The target is a bacterial DUF3368 domain-containing protein.

Target sequence: MNAAVTNSTCLIGLERIQQLDMLPQVFTPITISPAVQSEVGISAPWLTIQAPQNRGIVRSLQTQIDEGEAATIALAMELGDVFVILDDLSARRIAQQLQLKVIGTVGMLLRAKQQGIISEVKPILDALTTANFRISEAIVRRAIQLADEE

Starting minibinder sequence: MSEMERDFERFKKEHYEKLRELRERGELTRETIEKELQKAIEIHLYLGGDPKYPEEFRKEVLG

In silico complex, binder last:
């Protein structure tokens, strides 16, 4: 059982390249905050929408990161033993300091290949780049190496 | 050895090569060592790597 809470970036990126349905194959269940839902406007039967109860933590985190990221982290803290999908460096650092199970969108793709959900990561990385999903050269190179797709 | 462990060993090798380059340029300080280490760890964790290996590596480098 691999539960996840995700931020807007992963959902938007996957939707742009018509790969959104990959996500529920990698993680189950998938939860988003109302802030993230409002931002992305994506509706799917496999998405659970849940507000973080600790609004004080969300406000505290918002001094450093945006509301969607803050709500995502707060929700992951409350749910416990879940992956949190974050791509922004500041948000990922905070989540790591809180000892959450952090993974980026490209890390999720590697997981999908490991599980046999996709056959190749490189075409999906190319599609994401074409759709203006920003990925550093270092991350792309490492991901292709890990996937054995050089 | 797992696939992620083999990759982390490759990661460590690349990190030591970068430190060697910094030393040759006279830029090797505790601060630059920590900065390069943090960059390497962040990529590993972003890709879903086990945080245990970065923690062990940090101790190895900073001792």
């Amino acid at each position: 059982m691999n539960a996840a809470v995700t931020n807007s970036t992963c959902l938007i990126g996957l939707e742009r390249i018509q790969q959104l349905d990959m996500l529920p194959q990698v993680f189950t269940p998938i939860t988003i905050s109302p802030a993230v839902q409002s931002e992305v406007g994506i509706s799917a039967p496999w998405l659970t929408i849940q507000a973080p109860q600790n609004r004080g933590i969300v406000r505290s985190l918002q001094t450093q990161i945006d509301e969607g990221e803050a709500a995502t982290i707060a929700l992951a803290m409350e749910l416990g033993d879940v992956f949190v999908i974050l791509d922004d460096l500041s948000a990922r650092r905070i989540a790591q300091q809180l000892q959450l199970k952090v993974i980026g969108t490209v890390g999720m793709l590697l997981r999908a290949k490991q599980q046999g959900i996709i056959s190749e990561v490189k075409p999906i990385l190319d599609a994401l780049t074409t759709a203006n999903f920003r990925i550093s050269e270092a991350i792309v190179r490492r991901a292709i190496q890990l996937a054995d797709e050089e | 050895m797992s696939e992620m462990e083999r990759d982390f060993e490759r990661f460590k090798k690349e990190h030591y090569e970068k430190l060697r380059e910094l030393r040759e340029r006279g830029e090797l300080t505790r601060e630059t060592i920590e900065k390069e280490l943090q960059k390497a760890i962040e990529i590993h964790l972003y890709l879903g790597g086990d945080p245990k290996y970065p923690e062990e590596f940090r101790k190895e480098v900073l001792g």

Nothing here is measured in a lab: both the structures and the effect of each mutation are computed predictions.

## Round 1

In the binder's first helix, D7 and E14 form salt bridges with target R142, D7 also meets target L146, and R10 grazes target R142 and Q145. In its second helix, L45 rests against target Q96. What do D7T, R10K, E14S and L45K do together?

Prediction: Predicted affinity is much lower than for the starting design, which remains the parent. The variant cannot be placed reliably on the target. Losing both acidic partners of target R142 is a plausible cause, though no mutation is isolated.

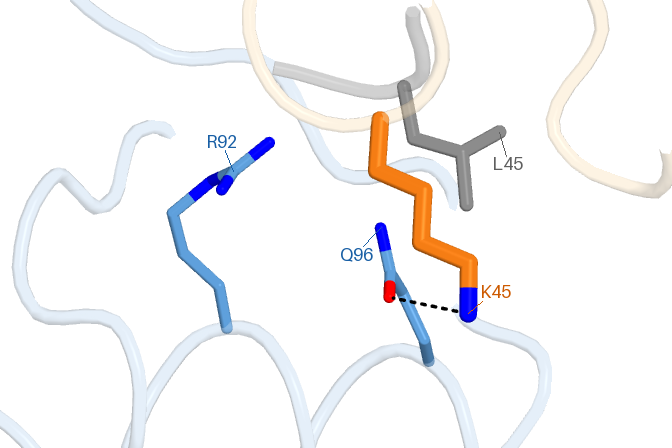
L45K beside target R92 and Q96, with the old side chain gray, the new one orange and target residues blue. Each close-up shows one of several predicted models, with close polar atoms joined by dashes; the text counts only contacts that most of the models share.

## Round 2

Binder Y46, in helix 2, lies against target D87, R92, G104, V106 and I139, hydrogen bonding to D87 and, backbone to backbone, to G104. Binder E42 touches target L89 and pairs with target R93. What follows from E42K and Y46M, combined with D7N and L45F?

Prediction: The variant has far lower predicted affinity and no dependable binding geometry. A lysine facing target R93 may be repelled, and methionine lacks the tyrosine's ring and hydroxyl, but any of the four mutations could contribute.

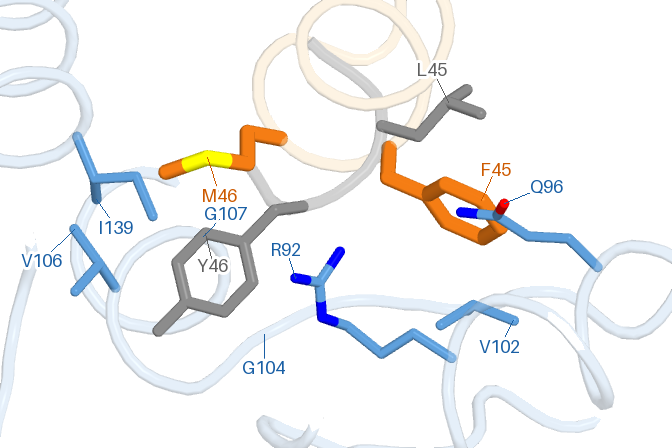
Y46M and L45F, overlaid on the parent's pose, near target R92, Q96, G104, V106 and I139.

## Round 3

Binder I43, in helix 2, sits against target I139 and R142. How does I43E, which puts an acid there, fare?

Prediction: Predicted affinity is essentially unchanged, and the parent stays. E43 keeps the contact with target I139 but not R142, while binder L47 gains contact with I139. These small shifts may offset each other.

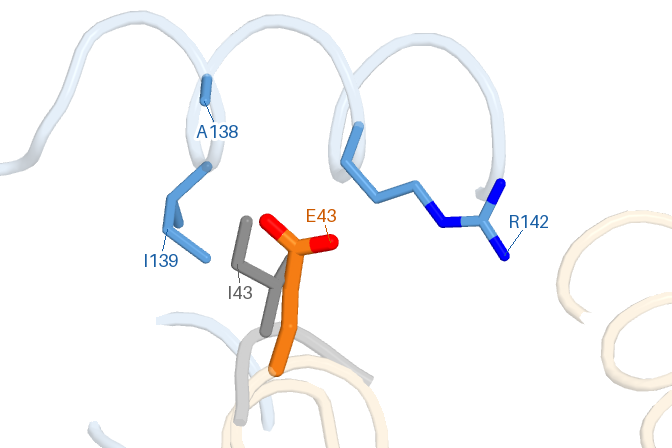
I43E with target A138, I139 and R142.

## Round 4

Binder Y46 bonds to target D87 and lies among target R92, G104, V106 and I139. What is the effect of Y46L alone?

Prediction: This one mutation leaves predicted affinity much lower, with no reliable placement of the binder. Leucine is hydrophobic, but it cannot make a side-chain hydrogen bond and is probably too short to fill the tyrosine's site.

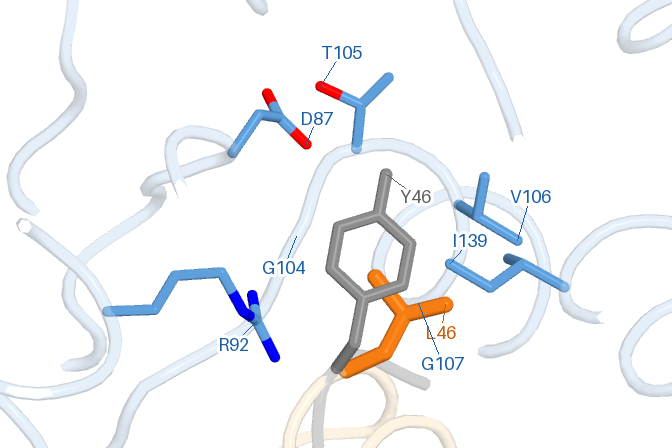
Y46L among target D87, R92, G104, V106 and I139.

## Round 5

Near the start of helix 1, binder E3 only brushes target Q114 and L146. What happens when E3K reverses its charge?

Prediction: There is no appreciable change in predicted affinity, so the parent is retained. K3 hydrogen bonds to the backbone of target L146, but binder D7 loses its salt bridge to target R142, perhaps an even trade.

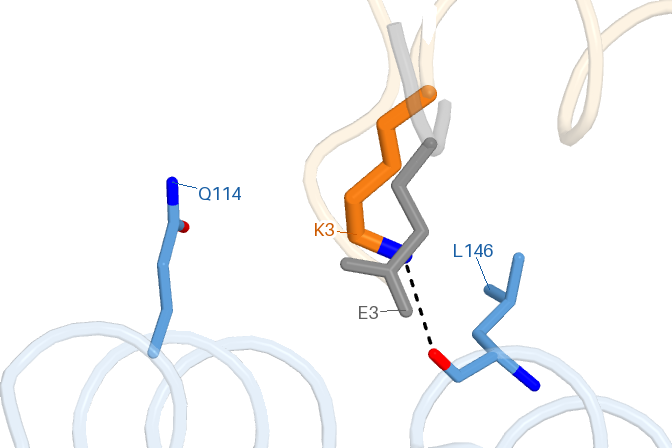
E3K next to target Q114 and L146.

## Round 6

Binder M4, also in helix 1, makes only glancing contact with target L146. Does M4E matter?

Prediction: Predicted affinity is lower, and the binding geometry becomes uncertain. So faint a contact does not explain this well, although a charge may be unwelcome beside the target's leucine.

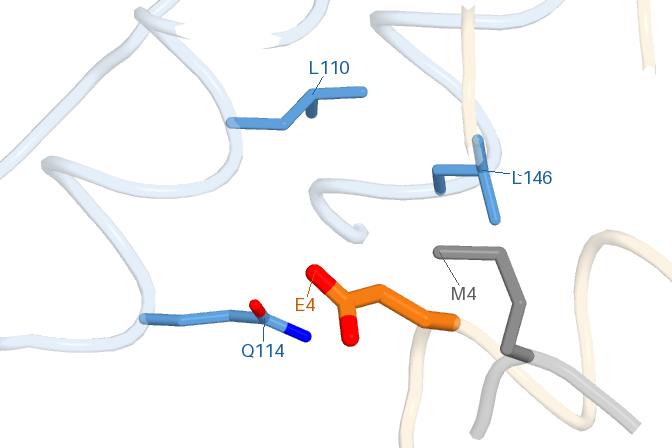
M4E, overlaid on the parent's pose, with target L110, Q114 and L146.

## Round 7

Binder E14 forms a salt bridge from helix 1 to target R142. E14Q keeps the shape and removes the charge. What results?

Prediction: The amide gives lower predicted affinity and no trustworthy model of the complex. Because size hardly changes, the negative charge facing target R142 is probably what counts here.

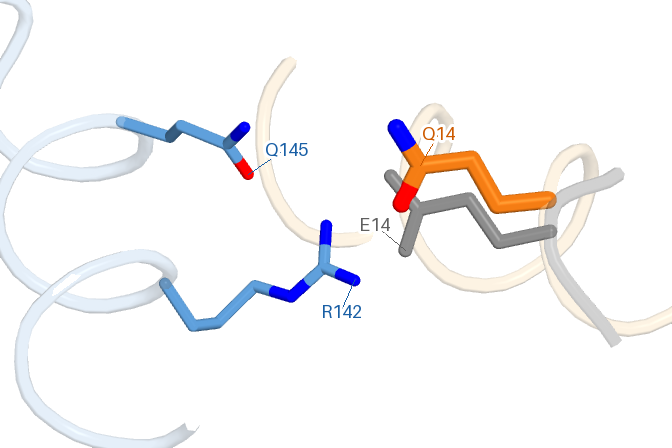
E14Q, overlaid on the parent's pose, beside target R142 and Q145.

## Round 8

In helix 1, binder E3 grazes target Q114 and L146, and binder F11 leans on target R142. In helix 2, binder E42 meets target L89 and R93, and binder I43 meets target I139 and R142. How does the set E3K, F11L, E42D and I43E compare with the parent?

Prediction: Predicted affinity is higher, and this variant becomes the parent. K3 forms a salt bridge with target D148, and E43 forms one with target R142 while still touching I139. L11 stays against target R142. D42 keeps target L89 and R93 as partners and adds a backbone hydrogen bond with target R92. Better charge pairing may help, but no single mutation can take the credit.

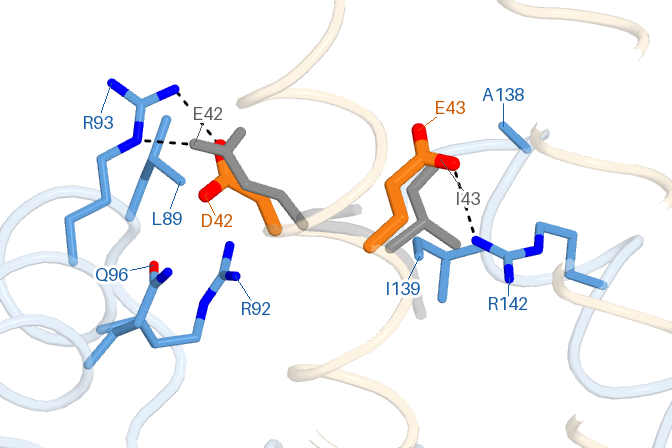
E42D and I43E with target L89, R92, R93, I139 and R142.

## Round 9

At the end of helix 2, binder L47 nestles among target V106, L110, I139, R142 and L146. What does L47S do?

Prediction: With serine, predicted affinity is far lower and the binder has no clear placement. A small polar side chain presumably leaves this largely hydrophobic pocket unfilled.

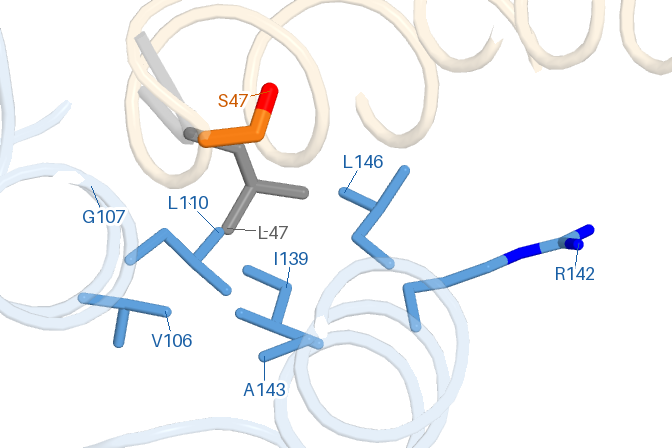
L47S surrounded by target V106, L110, I139, R142, A143 and L146.

## Round 10

Binder L11 touches target R142. Along helix 2, binder Q38 contacts target R93 and hydrogen bonds to target Q96, which binder I41 skims and binder L45 rests on. What comes of L11F, Q38I, I41M and L45Y?

Prediction: Predicted affinity is lower despite several new contacts. F11 adds target L146, I38 meets target L89, M41 meets target R93, and Y45 bonds to target Q96 and reaches V102. However, binder D42 loses its contact with target L89 and its bond with R92, and binder D7 leaves target L146. These losses may outweigh the gains.

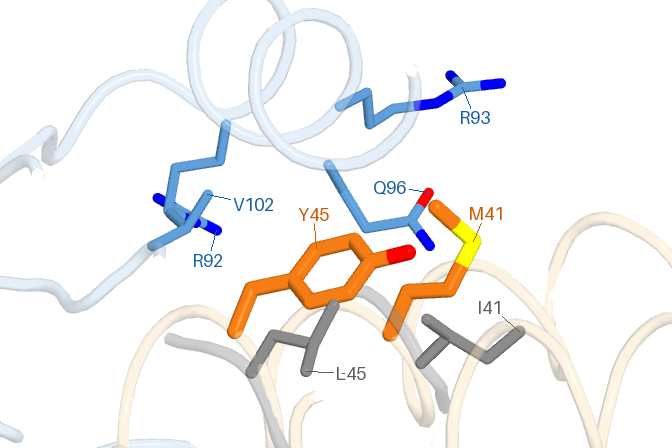
L45Y and I41M near target R92, R93, Q96 and V102.

## Round 11

Binder E43 touches target I139 and forms a salt bridge with target R142. What happens when E43I restores the isoleucine?

Prediction: The reversion has higher predicted affinity and is carried forward. I43 lies against target I139 without the salt bridge, and binder K3 now fits against target D148. A nonpolar side chain may suit target I139 better, though the tie in round 3 suggests that this preference depends on the rest of the binder.

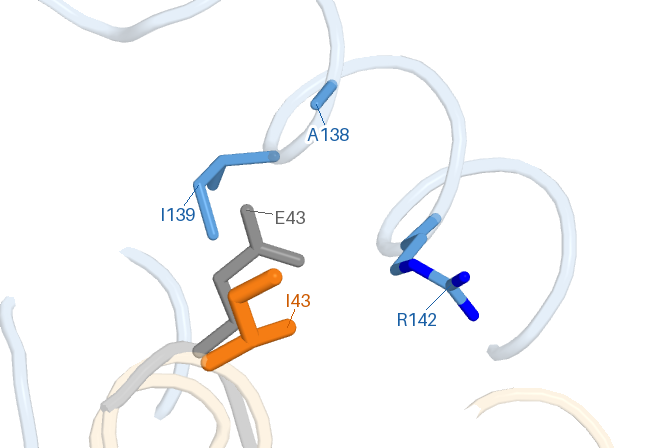
E43I beside target A138, I139 and R142.

## Round 12

Binder H15 in helix 1 and E34 in helix 2 have no lasting target contact. Binder Q38 engages target R93 and Q96, and binder L45 also touches Q96. How do H15F, E34K, Q38R and L45M fare?

Prediction: Together they give lower predicted affinity. R38 brings a positive charge close to target R93, and M45 only skims target Q96, V102 and I103. Repulsion and looser packing are likely reasons, although F15 and K34, still without stable contacts, could act indirectly.

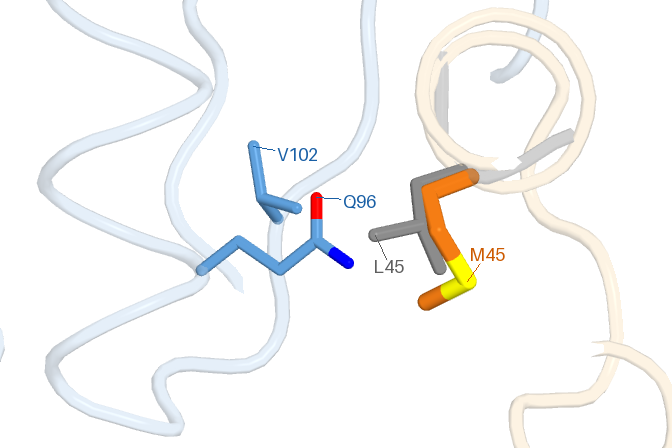
L45M with target Q96 and V102.

## Round 13

Binder H44, in helix 2, makes no consistent contact with the target. What is the effect of H44W?

Prediction: Predicted affinity is higher, making this the new parent. W44 itself only grazes target L146. Elsewhere, binder R10 gains contact with target Q145 and a salt bridge to target E150, and binder K3 bonds to the backbone of target L146. Some contacts go, including the bridge from binder D7 to target R142. The large ring may act indirectly, adjusting how helix 1 sits.

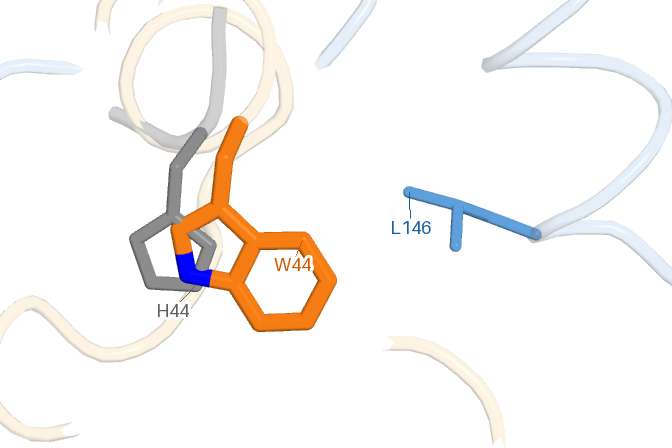
H44W near target L146.

## Round 14

Binder R10 now engages target Q145 and E150. Binder L11 touches target R142, binder Q38 brushes target R93, and binder Y46 bonds to target D87. What do R10G, L11I, Q38A and Y46F bring?

Prediction: The result is much lower predicted affinity. F46 keeps the tyrosine's packing and backbone bond but loses the hydrogen bond to target D87. G10 and A38 make no stable contacts, while I11 still meets target R142. The missing hydroxyl, the lost salt bridge and a helix-weakening glycine are all possible causes.

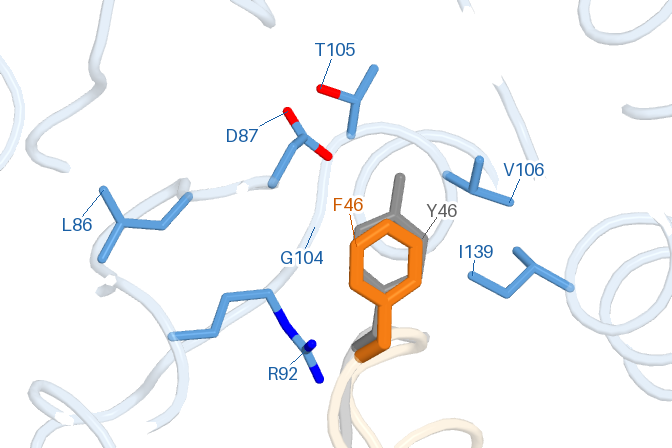
Y46F among target D87, R92, G104, V106 and I139.

## Round 15

Binder D7 touches target L146 and sits near the like charge of target D148. Binder L11 meets target R142, binder I43 meets target A138, I139 and R142, and binder L45 meets target Q96. What follows from D7F, L11E, I43V and L45Y?

Prediction: Predicted affinity is far lower, even though F7 spreads over target R142, Q145 and L146, E11 pairs with target R142, and Y45 stays on target Q96. The smaller V43 reaches only target I139, binder R10 loses both partners, and binder K3 loses its hydrogen bond. The added bulk may unseat helix 1, but the causes cannot be separated.

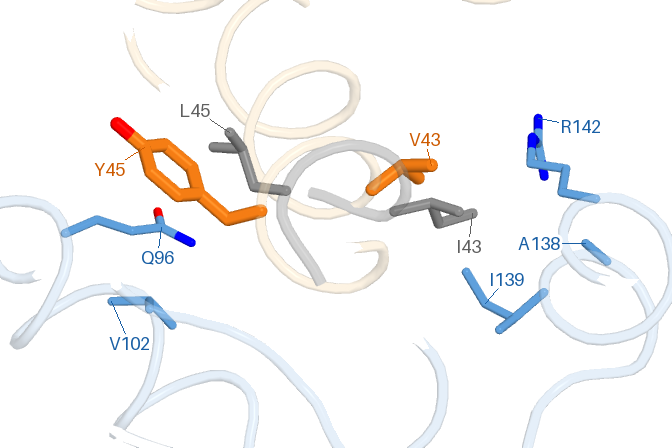
I43V and L45Y with target Q96, V102, A138, I139 and R142.

## Round 16

Binder K3 engages target L146 and D148, binder R10 engages target Q145 and E150, and binder Y46 fills its site beside target D87. In the loop after helix 2, binder G48 skims target I103 and G107. How do K3R, R10H, Y46I and G48T compare?

Prediction: Relative to the parent, predicted affinity is much lower. R3 preserves the lysine's interactions, H10 bonds to target Q145 but gives up E150, and T48 grazes target L146. I46 keeps the backbone bond to target G104 yet loses target D87 and V106. Given round 4, removing the tyrosine is probably a large part of the cost.

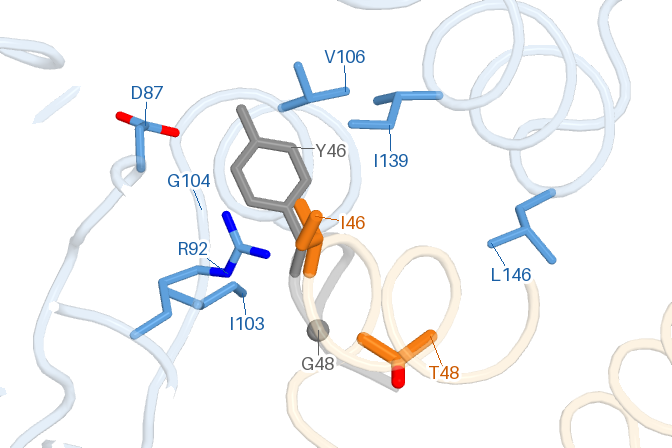
Y46I and G48T near target D87, R92, G104, V106, I139 and L146.

## What the predictions favor

The best design is the round 13 variant, which carries E3K, F11L, E42D and H44W and has much higher predicted affinity than the start.

Final sequence: MSKMERDFERLKKEHYEKLRELRERGELTRETIEKELQKAIDIWLYLGGDPKYPEEFRKEVLG

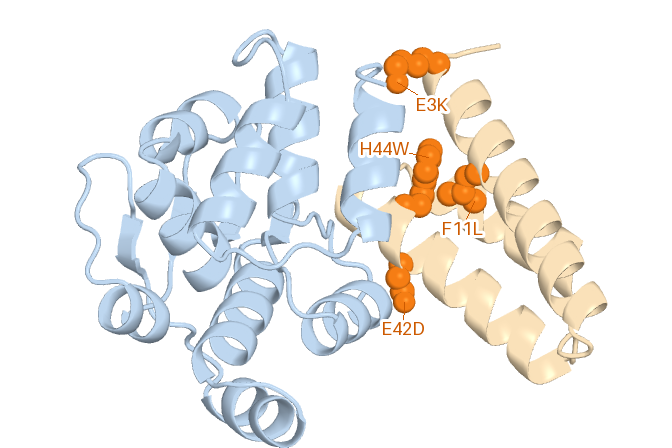
The final complex, with the target pale blue, the binder pale orange and side chains that differ from the start as orange spheres.

The predictions favor two anchors at the end of binder helix 2. Tyrosine at 46 lays its ring among target R92, V106 and I139 and bonds to target D87, while leucine at 47 fills the hydrophobic pocket around target V106, L110 and L146. Nearby, the best design has isoleucine at 43 against target I139, leucine at 45 against target Q96, and an acid at 42 facing target R93. Tryptophan is favored over histidine at 44, apparently for indirect reasons.

On helix 1, the favored pattern is complementary charge: an acid at 14 for target R142, and basic residues at 3 and 10 for target D148 and E150, although E3K alone makes no clear difference. Leucine at 11 adds packing against target R142.

The predictions argue most clearly against an aliphatic residue at binder position 46, a small polar one at 47, a neutral amide at 14 and an acid at 4. Positive charges facing target R93 also look unfavorable, though they appear only alongside other mutations. Extra contacts from bulkier side chains are no guarantee of higher predicted affinity when existing interactions are lost.